Tuning a minibinder against Immunity protein 50

The target is Immunity protein 50 from Pseudomonadota, or possibly one domain of it: MAKDKLDILSHLFNQIGVELVDIVGGDPDGIFLYVEIGEGWISPNIFKDEGDQIRYLDDNETLSDLLWEAWYAESDEGGIKRWSIMEYEIKQGKVDISFRFPDEVNVETISMDRRQTALRARFGDKPVVYPPMPEGAFELKP

The starting binder is a helical design of 89 residues: GQLTPDQFRSALDMAMEYVKEYMPDTEESRELIRRLQQFSRQFEKNASDDDLSDEERDEKLEDLQDRFEKLLEEYNLYTPKFYILPVLN

The two are predicted to dock like this:
């Protein structure tokens, strides 16, 4: 049972990496995915080190679906808690994934401060550049 | 929870419209709109998920409301009054 779960999770995290490379395009070195997640809420945020700056890229439904699948696959056989923060980095041909669980996160901190701390640890003071303000209508219907 | 799904959707729509129509186009506002879009997508996924019980749906909505309020505070928006006033009128 635990062995089958590890195989499933390994496959999912590989698929997440493939999707990240597809989203970013070009050189996968310096890709960093920062995820905060909980019941009914996910915030995946993609960053790419471009040397002098960090580019933010919008997630897509495929990535979010893979993250949800991985998050639920962590459920609860044997009472295992699910992670609430994932940091997924591709650097120098290696994938490094780390997790924090709810009891390891200070609820008094703000999500943006946690993310900025993670970015600073990996990229220092490089500025983050976001895509332009969307011009299209915000899709309001289901 | 405190808000119905329709009230929460209206609050999200008002917040996104405010960012687009009234905030200057800066890196901060570009970041904020992405965060709001993530909330909107998650809300709609939860609302359309037929596998959720009414209790689970309410619980997820309450969590989204709490997270949304914290997000607006991070950006120094007038969270309770801005957020509540549009849906109460």
């Amino acid at each position: 049972m635990a062995k089958d779960k590890l195989d499933i999770l390994s496959h999912l995290f590989n698929q997440i990496g493939v999707e990240l490379v597809d989203i970013v395009g070009g050189d996968p070195d310096g890709i960093f995915l920062y995820v905060e997640i909980g019941e009914g809420w996910i915030s995946p945020n993609i960053f790419k080190d471009e040397g002098d700056q960090i580019r933010y890229l919008d997630d897509n439904e495929t990535l979010s679906d893979l993250l949800w699948e991985a998050w639920y696959a962590e459920s609860d056989e044997g009472g295992i808690k699910r992670w609430s923060i994932m940091e997924y980095e591709i650097k120098q041909g290696k994938v490094d994934i780390s997790f924090r669980f709810p009891d390891e996160v200070n609820v008094e901190t703000i999500s943006m401060d946690r993310r900025q701390t993670a970015l600073r640890a990996r990229f220092g003071d490089k500025p983050v550049v976001y895509p332009p303000m969307p011009e299209g209508a915000f899709e309001l219907k289901p | 929870g405190q808000l119905t799904p329709d009230q929460f959707r209206s609050a999200l729509d008002m917040a996104m419209e405010y960012v687009k129509e009234y905030m200057p186009d800066t890196e901060e506002s570009r970041e904020l709109i992405r965060r709001l879009q993530q909330f909107s997508r998650q809300f709609e996924k939860n609302a359309s998920d037929d596998d959720l019980s009414d209790e689970e749906r309410d619980e997820k909505l309450e969590d989204l409301q709490d997270r949304f309020e914290k997000l607006l505070e991070e950006y120094n928006l007038y969270t309770p009054k801005f957020y509540i006033l549009p849906v109460l009128n």

The site on the target includes strand residues W41 to N45 and Y56, the acidic D58, D59 and D65, a helix bearing M112 and R115, and a proline-rich loop from Y130 to P134 that leads toward L140. The binder lays its second helix across this surface, flanked by its first and third. All structures and binding changes here are computed predictions, not laboratory observations. Each step mutates the reference, meaning the best design so far, and is compared with it.

1. Problem: Is E27→S bad news for predicted binding? Solution: No, it is good news. In the binder's second helix, E27 hydrogen-bonds to the backbone of target Y130, whereas serine simply rests against that tyrosine. Binder K20 also loses its hydrogen bond to the backbone of target G136. A small, neutral side chain may fit this spot well enough to outweigh those losses. The S27 design becomes the reference.

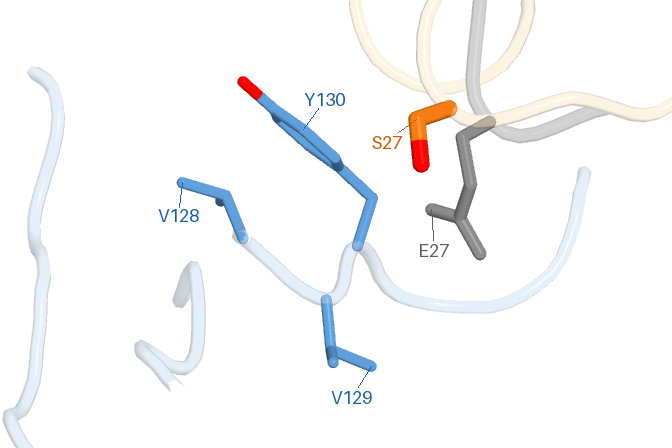
E27→S beside target V128, V129 and Y130, with the old side chain gray, the new one orange and target residues blue. Each close-up shows one of several predicted models, with close polar atoms joined by dashes; the text counts only contacts that most of the models share.

2. Problem: What happens to modelled binding when the binder carries Q37→G? Solution: It probably deteriorates, and the model cannot place the binder reliably. Q37 only grazes target P134, so lost contact explains little. Glycine makes helices more flexible and may unsettle the second helix here. Q37 stays.

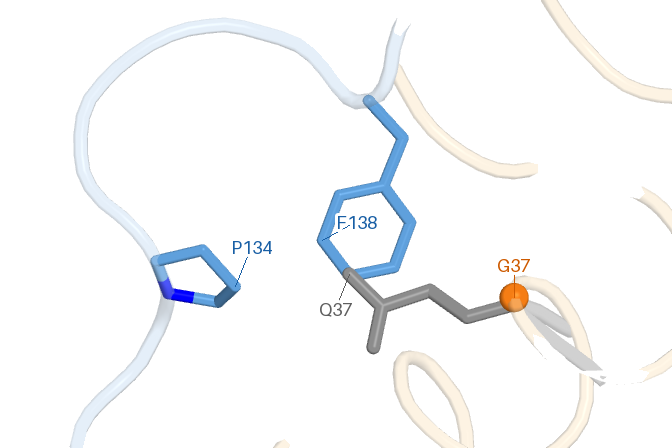
Q37→G with target P134 and F138.

3. Problem: Does D13→S make the binder stickier in the prediction? Solution: No, it is about equally sticky. D13, in the first helix, brushes target F138. Serine instead lies against target L140, while binder K20 picks up F138. These shifts seem to matter little, and the reference is unchanged.

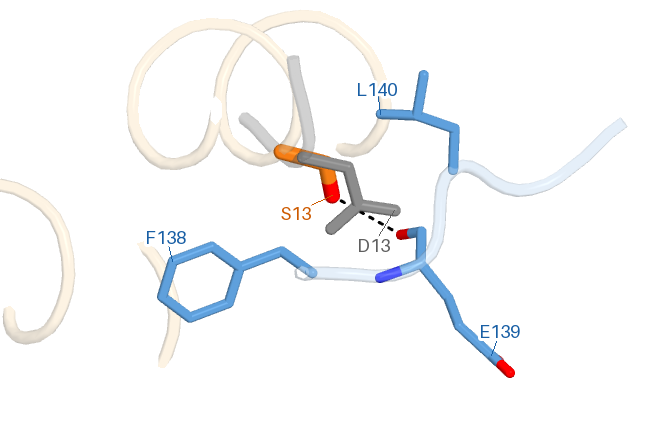
D13→S near target F138, E139 and L140.

4. Problem: If you tried E17→V, D63→A and E74→W together, what prediction would you anticipate? Solution: A steep decline, with no trustworthy placement of the binder. In the reference, E17 of the first helix leans on target F138. In the third helix, D63 skims target E39 and W41, and E74 meets target I110. The mutations swap acids for hydrophobic side chains at separate spots, so none can be singled out. All are dropped.

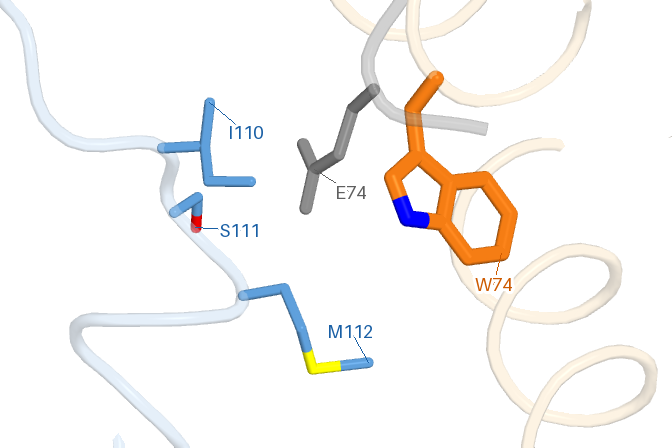
E74→W with target I110, S111 and M112, the variant overlaid on the earlier design's pose.

5. Problem: Does E31→K spell trouble for computed binding? Solution: Yes, serious trouble, and the binding pose becomes uncertain. From the second helix, E31 forms a salt bridge with target R115, hydrogen-bonds to target Y130 and touches target M112. Lysine would put a positive charge beside the arginine, probably turning attraction into repulsion. The glutamate stays.

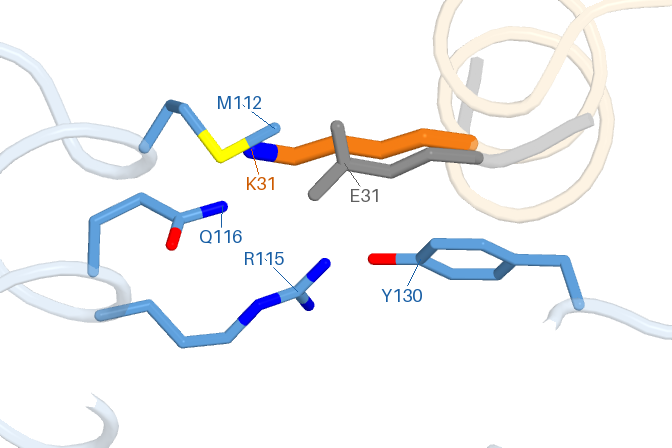
E31→K among target M112, R115, Q116 and Y130.

6. Problem: How does predicted binding respond to V19→N, E31→Q and R34→Y? Solution: It probably deteriorates sharply, and no dependable pose emerges. V19, in the first helix, normally offers a nonpolar contact to target M133. Binder E31 pairs with target R115, and binder R34 with target D58. Neither glutamine nor tyrosine can sustain a salt bridge, which is a plausible cause, though the shares cannot be separated. The set is discarded.

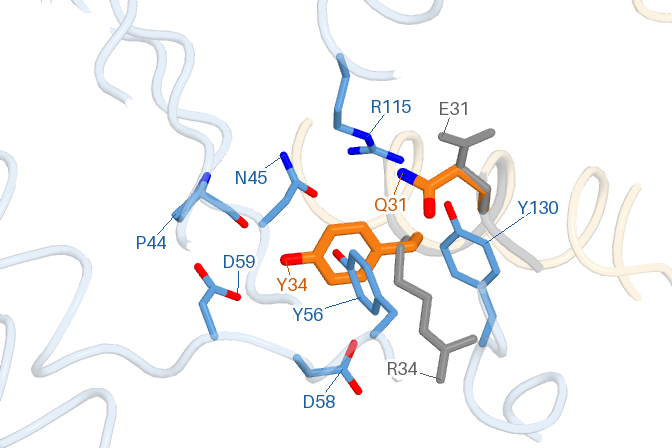
R34→Y and E31→Q near target Y56, D58, R115 and Y130, superimposed on the earlier design's pose.

7. Problem: Is the binder predicted to be stickier with R34→K? Solution: No, far less sticky, and its position is left in doubt. R34 reaches from the second helix to lie against target Y56, P131 and P134, bridge to D58 and hydrogen-bond to the backbone of P132. Lysine keeps the charge but lacks arginine's flat guanidinium group, which can donate hydrogen bonds in several directions. Charge alone appears insufficient, so R34 remains.

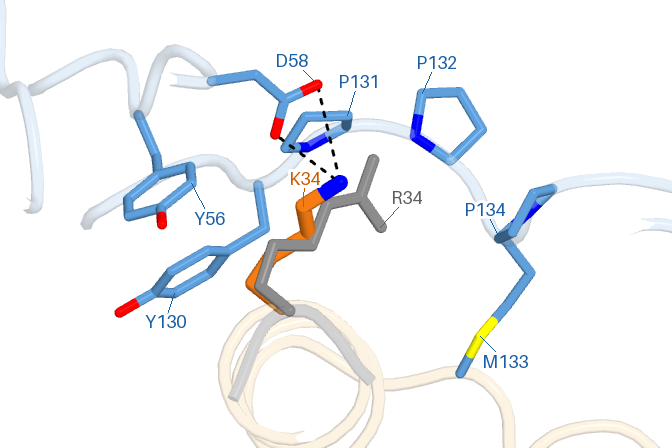
R34→K with target Y56, D58 and the loop from Y130 to P134.

8. Problem: What would you expect the model to make of R30→F? Solution: A large decline in binding, without a reliable pose. R30, also in the second helix, runs along target Y130, P131 and P132 and hydrogen-bonds to the Y130 backbone. Aromatic rings often suit prolines, but this stretch may need arginine's combination of reach and a polar tip. The mutation is not kept.

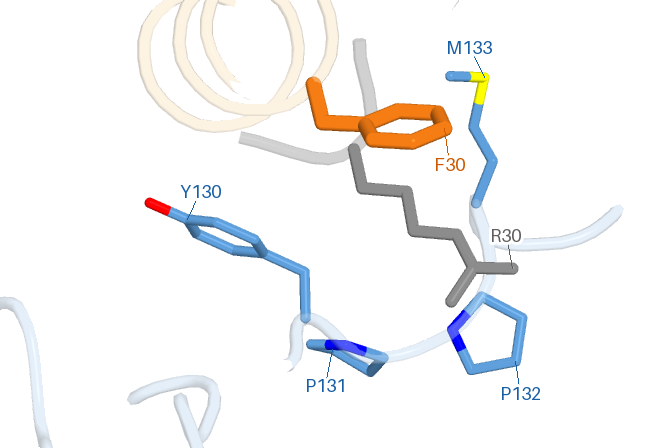
R30→F alongside target Y130, P131, P132 and M133.

9. Problem: Is R34→E unwelcome news for predicted binding? Solution: Yes, very much so, and the model finds no convincing arrangement. Glutamate would face target D58 with a like charge and cannot donate arginine's hydrogen bond to the backbone of target P132. Since lysine also fares badly, the loss of arginine's shape and bonding probably matters as well as the charge reversal. The reference stands.

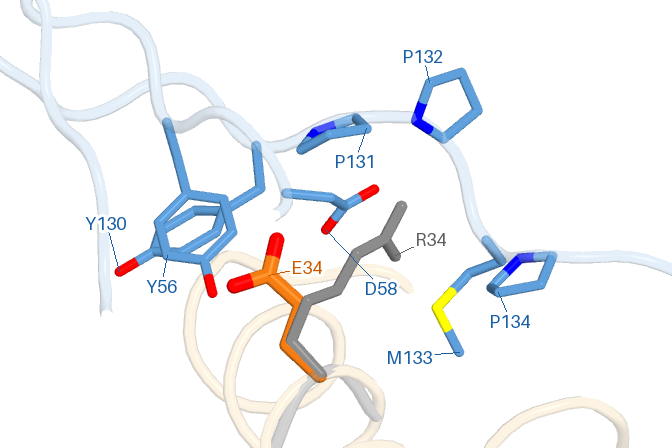
R34→E near target Y56, D58 and P132, laid over the earlier design's pose.

10. Problem: What becomes of computed binding with F39→M? Solution: It probably deteriorates. F39 in the second helix sits against target W41, whereas methionine makes no lasting contact with the target. Binder R34 also loses target P134. New contacts from binder R35, Q42 and Y75 to target S111, W68 and M112, respectively, do not make up the difference. The tryptophan seems to prefer an aromatic partner, and F39 is retained.

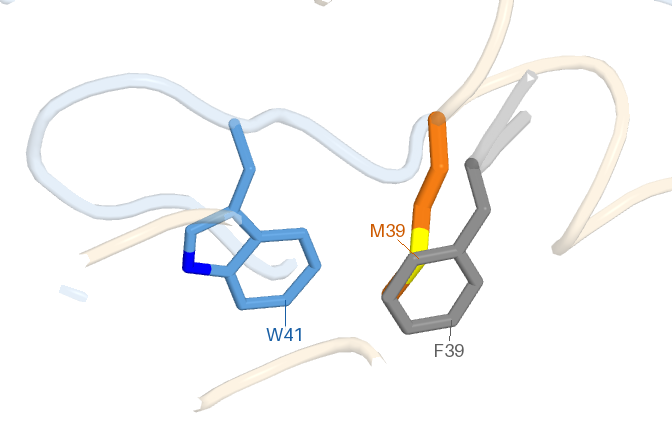
F39→M next to target W41.

11. Problem: Does L12→V give a stickier binder in the model? Solution: No, a less sticky one with an uncertain pose. L12 has no persistent contact with the target, so the interface offers no explanation. Valine is shorter and less suited to helices, and it may weaken the binder's first helix or its packing. L12 stays.

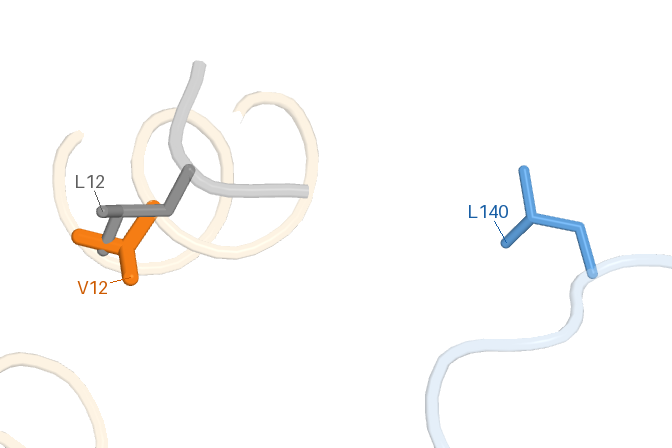
L12→V with target L140.

12. Problem: If you tried D63→N, what modelled outcome would you anticipate? Solution: A large improvement. D63, in the third helix, only just reaches target E39 and W41, while asparagine hydrogen-bonds to the E39 backbone. The amide keeps aspartate's size, adds a hydrogen-bond donor and removes a negative charge near an acidic residue, which probably explains the gain. Binder Q42 also gains a hydrogen bond and packing with target W68, though binder R35 comes close to the like-charged target R115. This design becomes the reference.

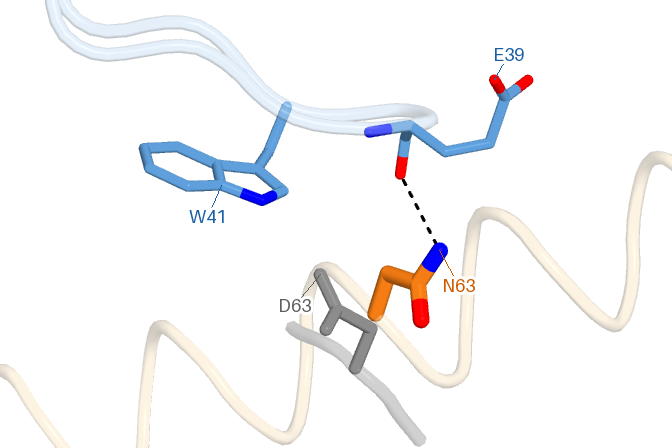
D63→N beside target E39 and W41.

13. Problem: Is R67→K bad for predicted binding? Solution: No, it is neither good nor bad. R67 in the third helix rests on target W41, close to the positive target R114. Lysine keeps the tryptophan contact without that close approach, and binder M16 gains target F138. Either long side chain seems able to cover the ring. The reference keeps R67.

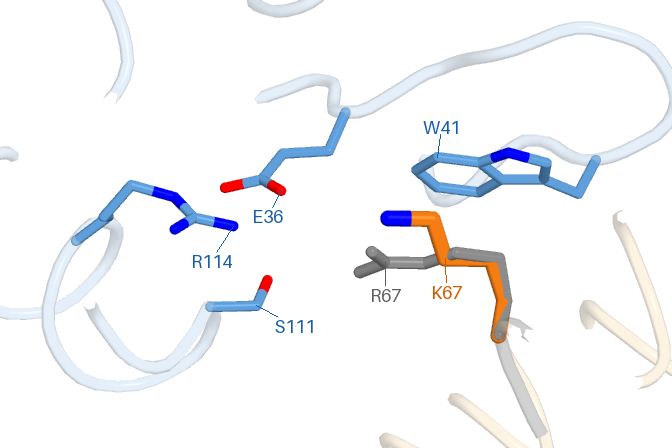
R67→K with target E36, W41, S111 and R114.

14. Problem: Where does modelled binding go with S10→T, D13→A and A47→I? Solution: It probably stays level. None of the original residues holds a consistent target contact in this reference. In the first helix, T10 now hydrogen-bonds to the backbone of target K141 and A13 touches target L140, while I47 in the second helix stays clear. Binder M16 gains target F138, and binder K20 loses target P134. New contacts need not add up to a predicted benefit, and the set is left behind.

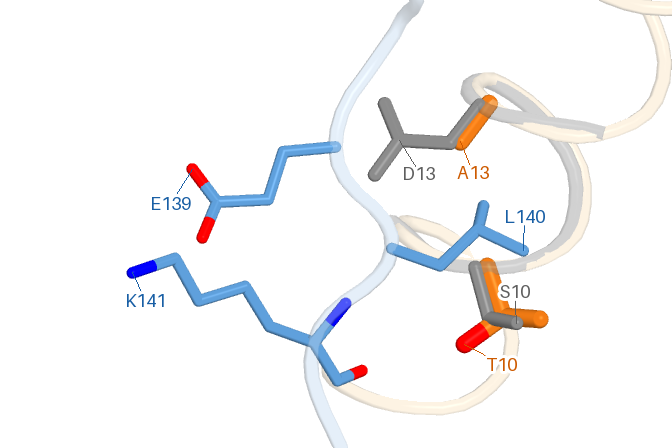
D13→A and S10→T near target E139, L140 and K141.

15. Problem: Do E21→V, R41→K and N63→Y make the binder stickier, as computed? Solution: No, much less sticky. Binder E21 makes only glancing contacts around target F138, and valine makes none that last. Binder K41 preserves the salt bridge to target D59. Y63 spreads over target G38, E39 and W41 but gives up asparagine's backbone hydrogen bond. Binder N46 and K60 also lose hydrogen bonds to target G40 and Y72, although binder R35 gains one to target S111. The bulky tyrosine is a reasonable suspect, but it is not tested alone. The reference holds.

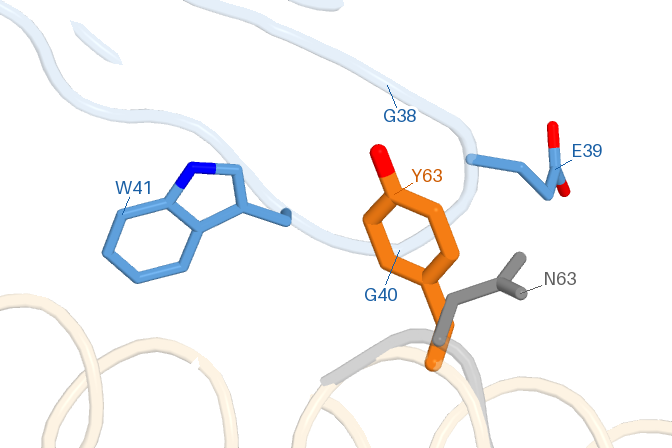
N63→Y with target G38, E39, G40 and W41.

16. Problem: What forecast would you give for E17→Y, E21→L and R30→M? Solution: A large decline in predicted binding. Binder Y17 gains target L140, while L21 loses glutamate's faint contacts. Binder M30 still touches target Y130 and M133, but gives up P131, P132 and the hydrogen bond to the Y130 backbone. Other contacts shuffle, with binder Q38 losing its hydrogen bond to target N45. The result fits the preference for R30 suggested by step 8, though the other mutations may contribute. None is carried forward.

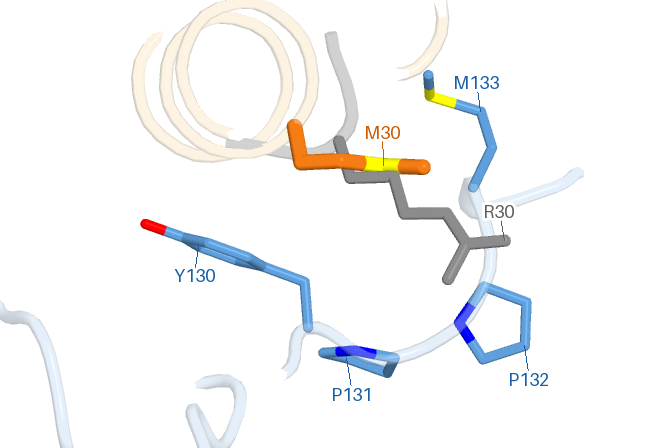
R30→M along target Y130, P131, P132 and M133.

17. Problem: Are E17→R, K20→V and N46→H bad news for computed binding? Solution: No, they are good news. In the first helix, R17 grazes target L140, where E17 has no stable contact. Position 20 trades target M133 and P134 for L140, which binder M16 now meets too. In the second helix, H46 keeps asparagine's hydrogen bond to the backbone of target G40 and also nestles against that residue. Binder Q38 and Q42 gain hydrogen bonds to target D59 and the I42 backbone. Meanwhile, binder R30 loses target M133 and its Y130 hydrogen bond, and binder E31 loses target M112. Nonpolar cover for L140 may help, but the credit belongs to the whole set, which enters the reference.

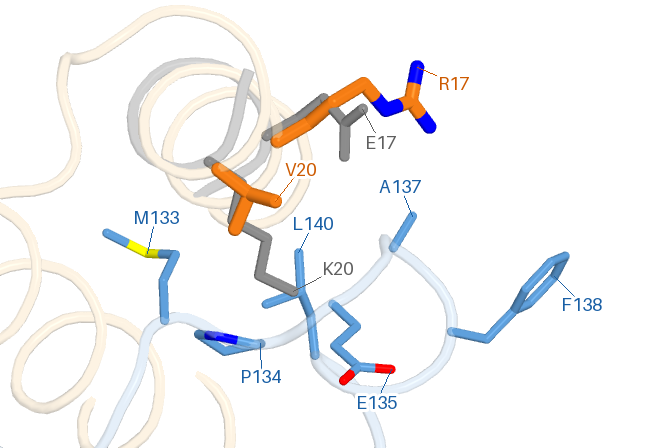
K20→V and E17→R near target M133, P134, F138 and L140.

18. Problem: What happens to predicted binding with T79→A? Solution: It probably stays level. Position 79 lies in a binder loop, and neither threonine nor alanine engages the target in any sustained way. The reference keeps T79.

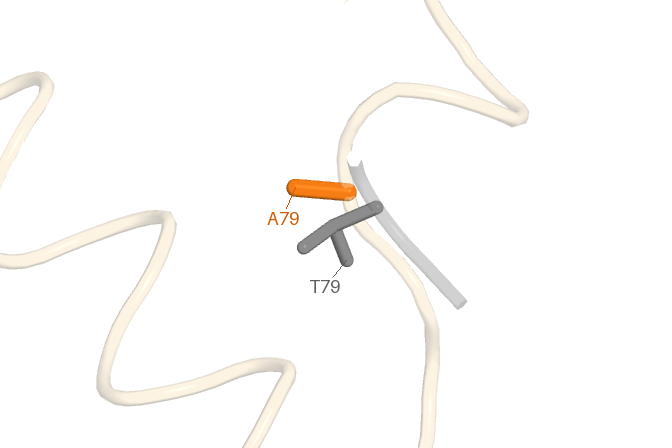
T79→A, with no target residue close enough to be drawn.

The best design overall comes from step 17 and carries E17→R, K20→V, E27→S, N46→H and D63→N. It is predicted to bind far better than the start, with a confidently modelled interface.

Its sequence is: GQLTPDQFRSALDMAMRYVVEYMPDTSESRELIRRLQQFSRQFEKHASDDDLSDEERDEKLENLQDRFEKLLEEYNLYTPKFYILPVLN

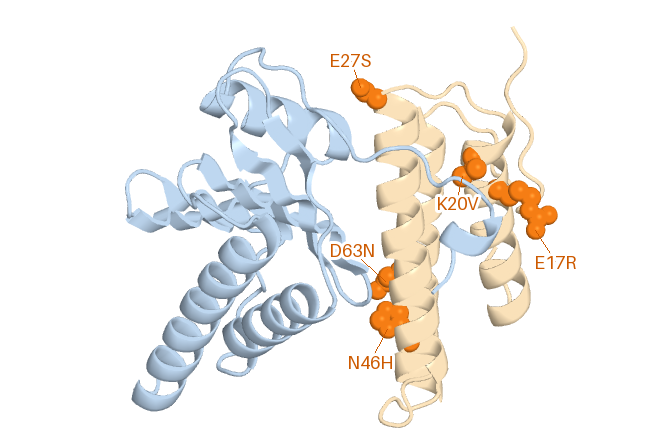
The whole final complex, with the target pale blue, the binder pale orange and side chains that differ from the start as orange spheres.

So what does this target want? The predictions favor a second helix with glutamate at 31 to pair with target R115, arginine at 34 to reach target D58 beside Y56, and arginine at 30 along the proline-rich loop. They also favor a small serine at 27 against target Y130 and phenylalanine at 39, which meets target W41 in earlier references. In the third helix, the clearest single gain comes from asparagine at 63, a compact, neutral partner for the backbone of target E39. R17, V20 and H46 are favored as a group, with the valine covering target L140.

The model tolerates serine at binder position 13, lysine at 67 and alanine at 79. It disfavors reversing the charge at 31 or 34, substituting even lysine for R34, and putting a hydrophobic residue in place of R30. It also argues against glycine at 37 and valine at 12, where the original residues hardly meet the target but may support the helices that do.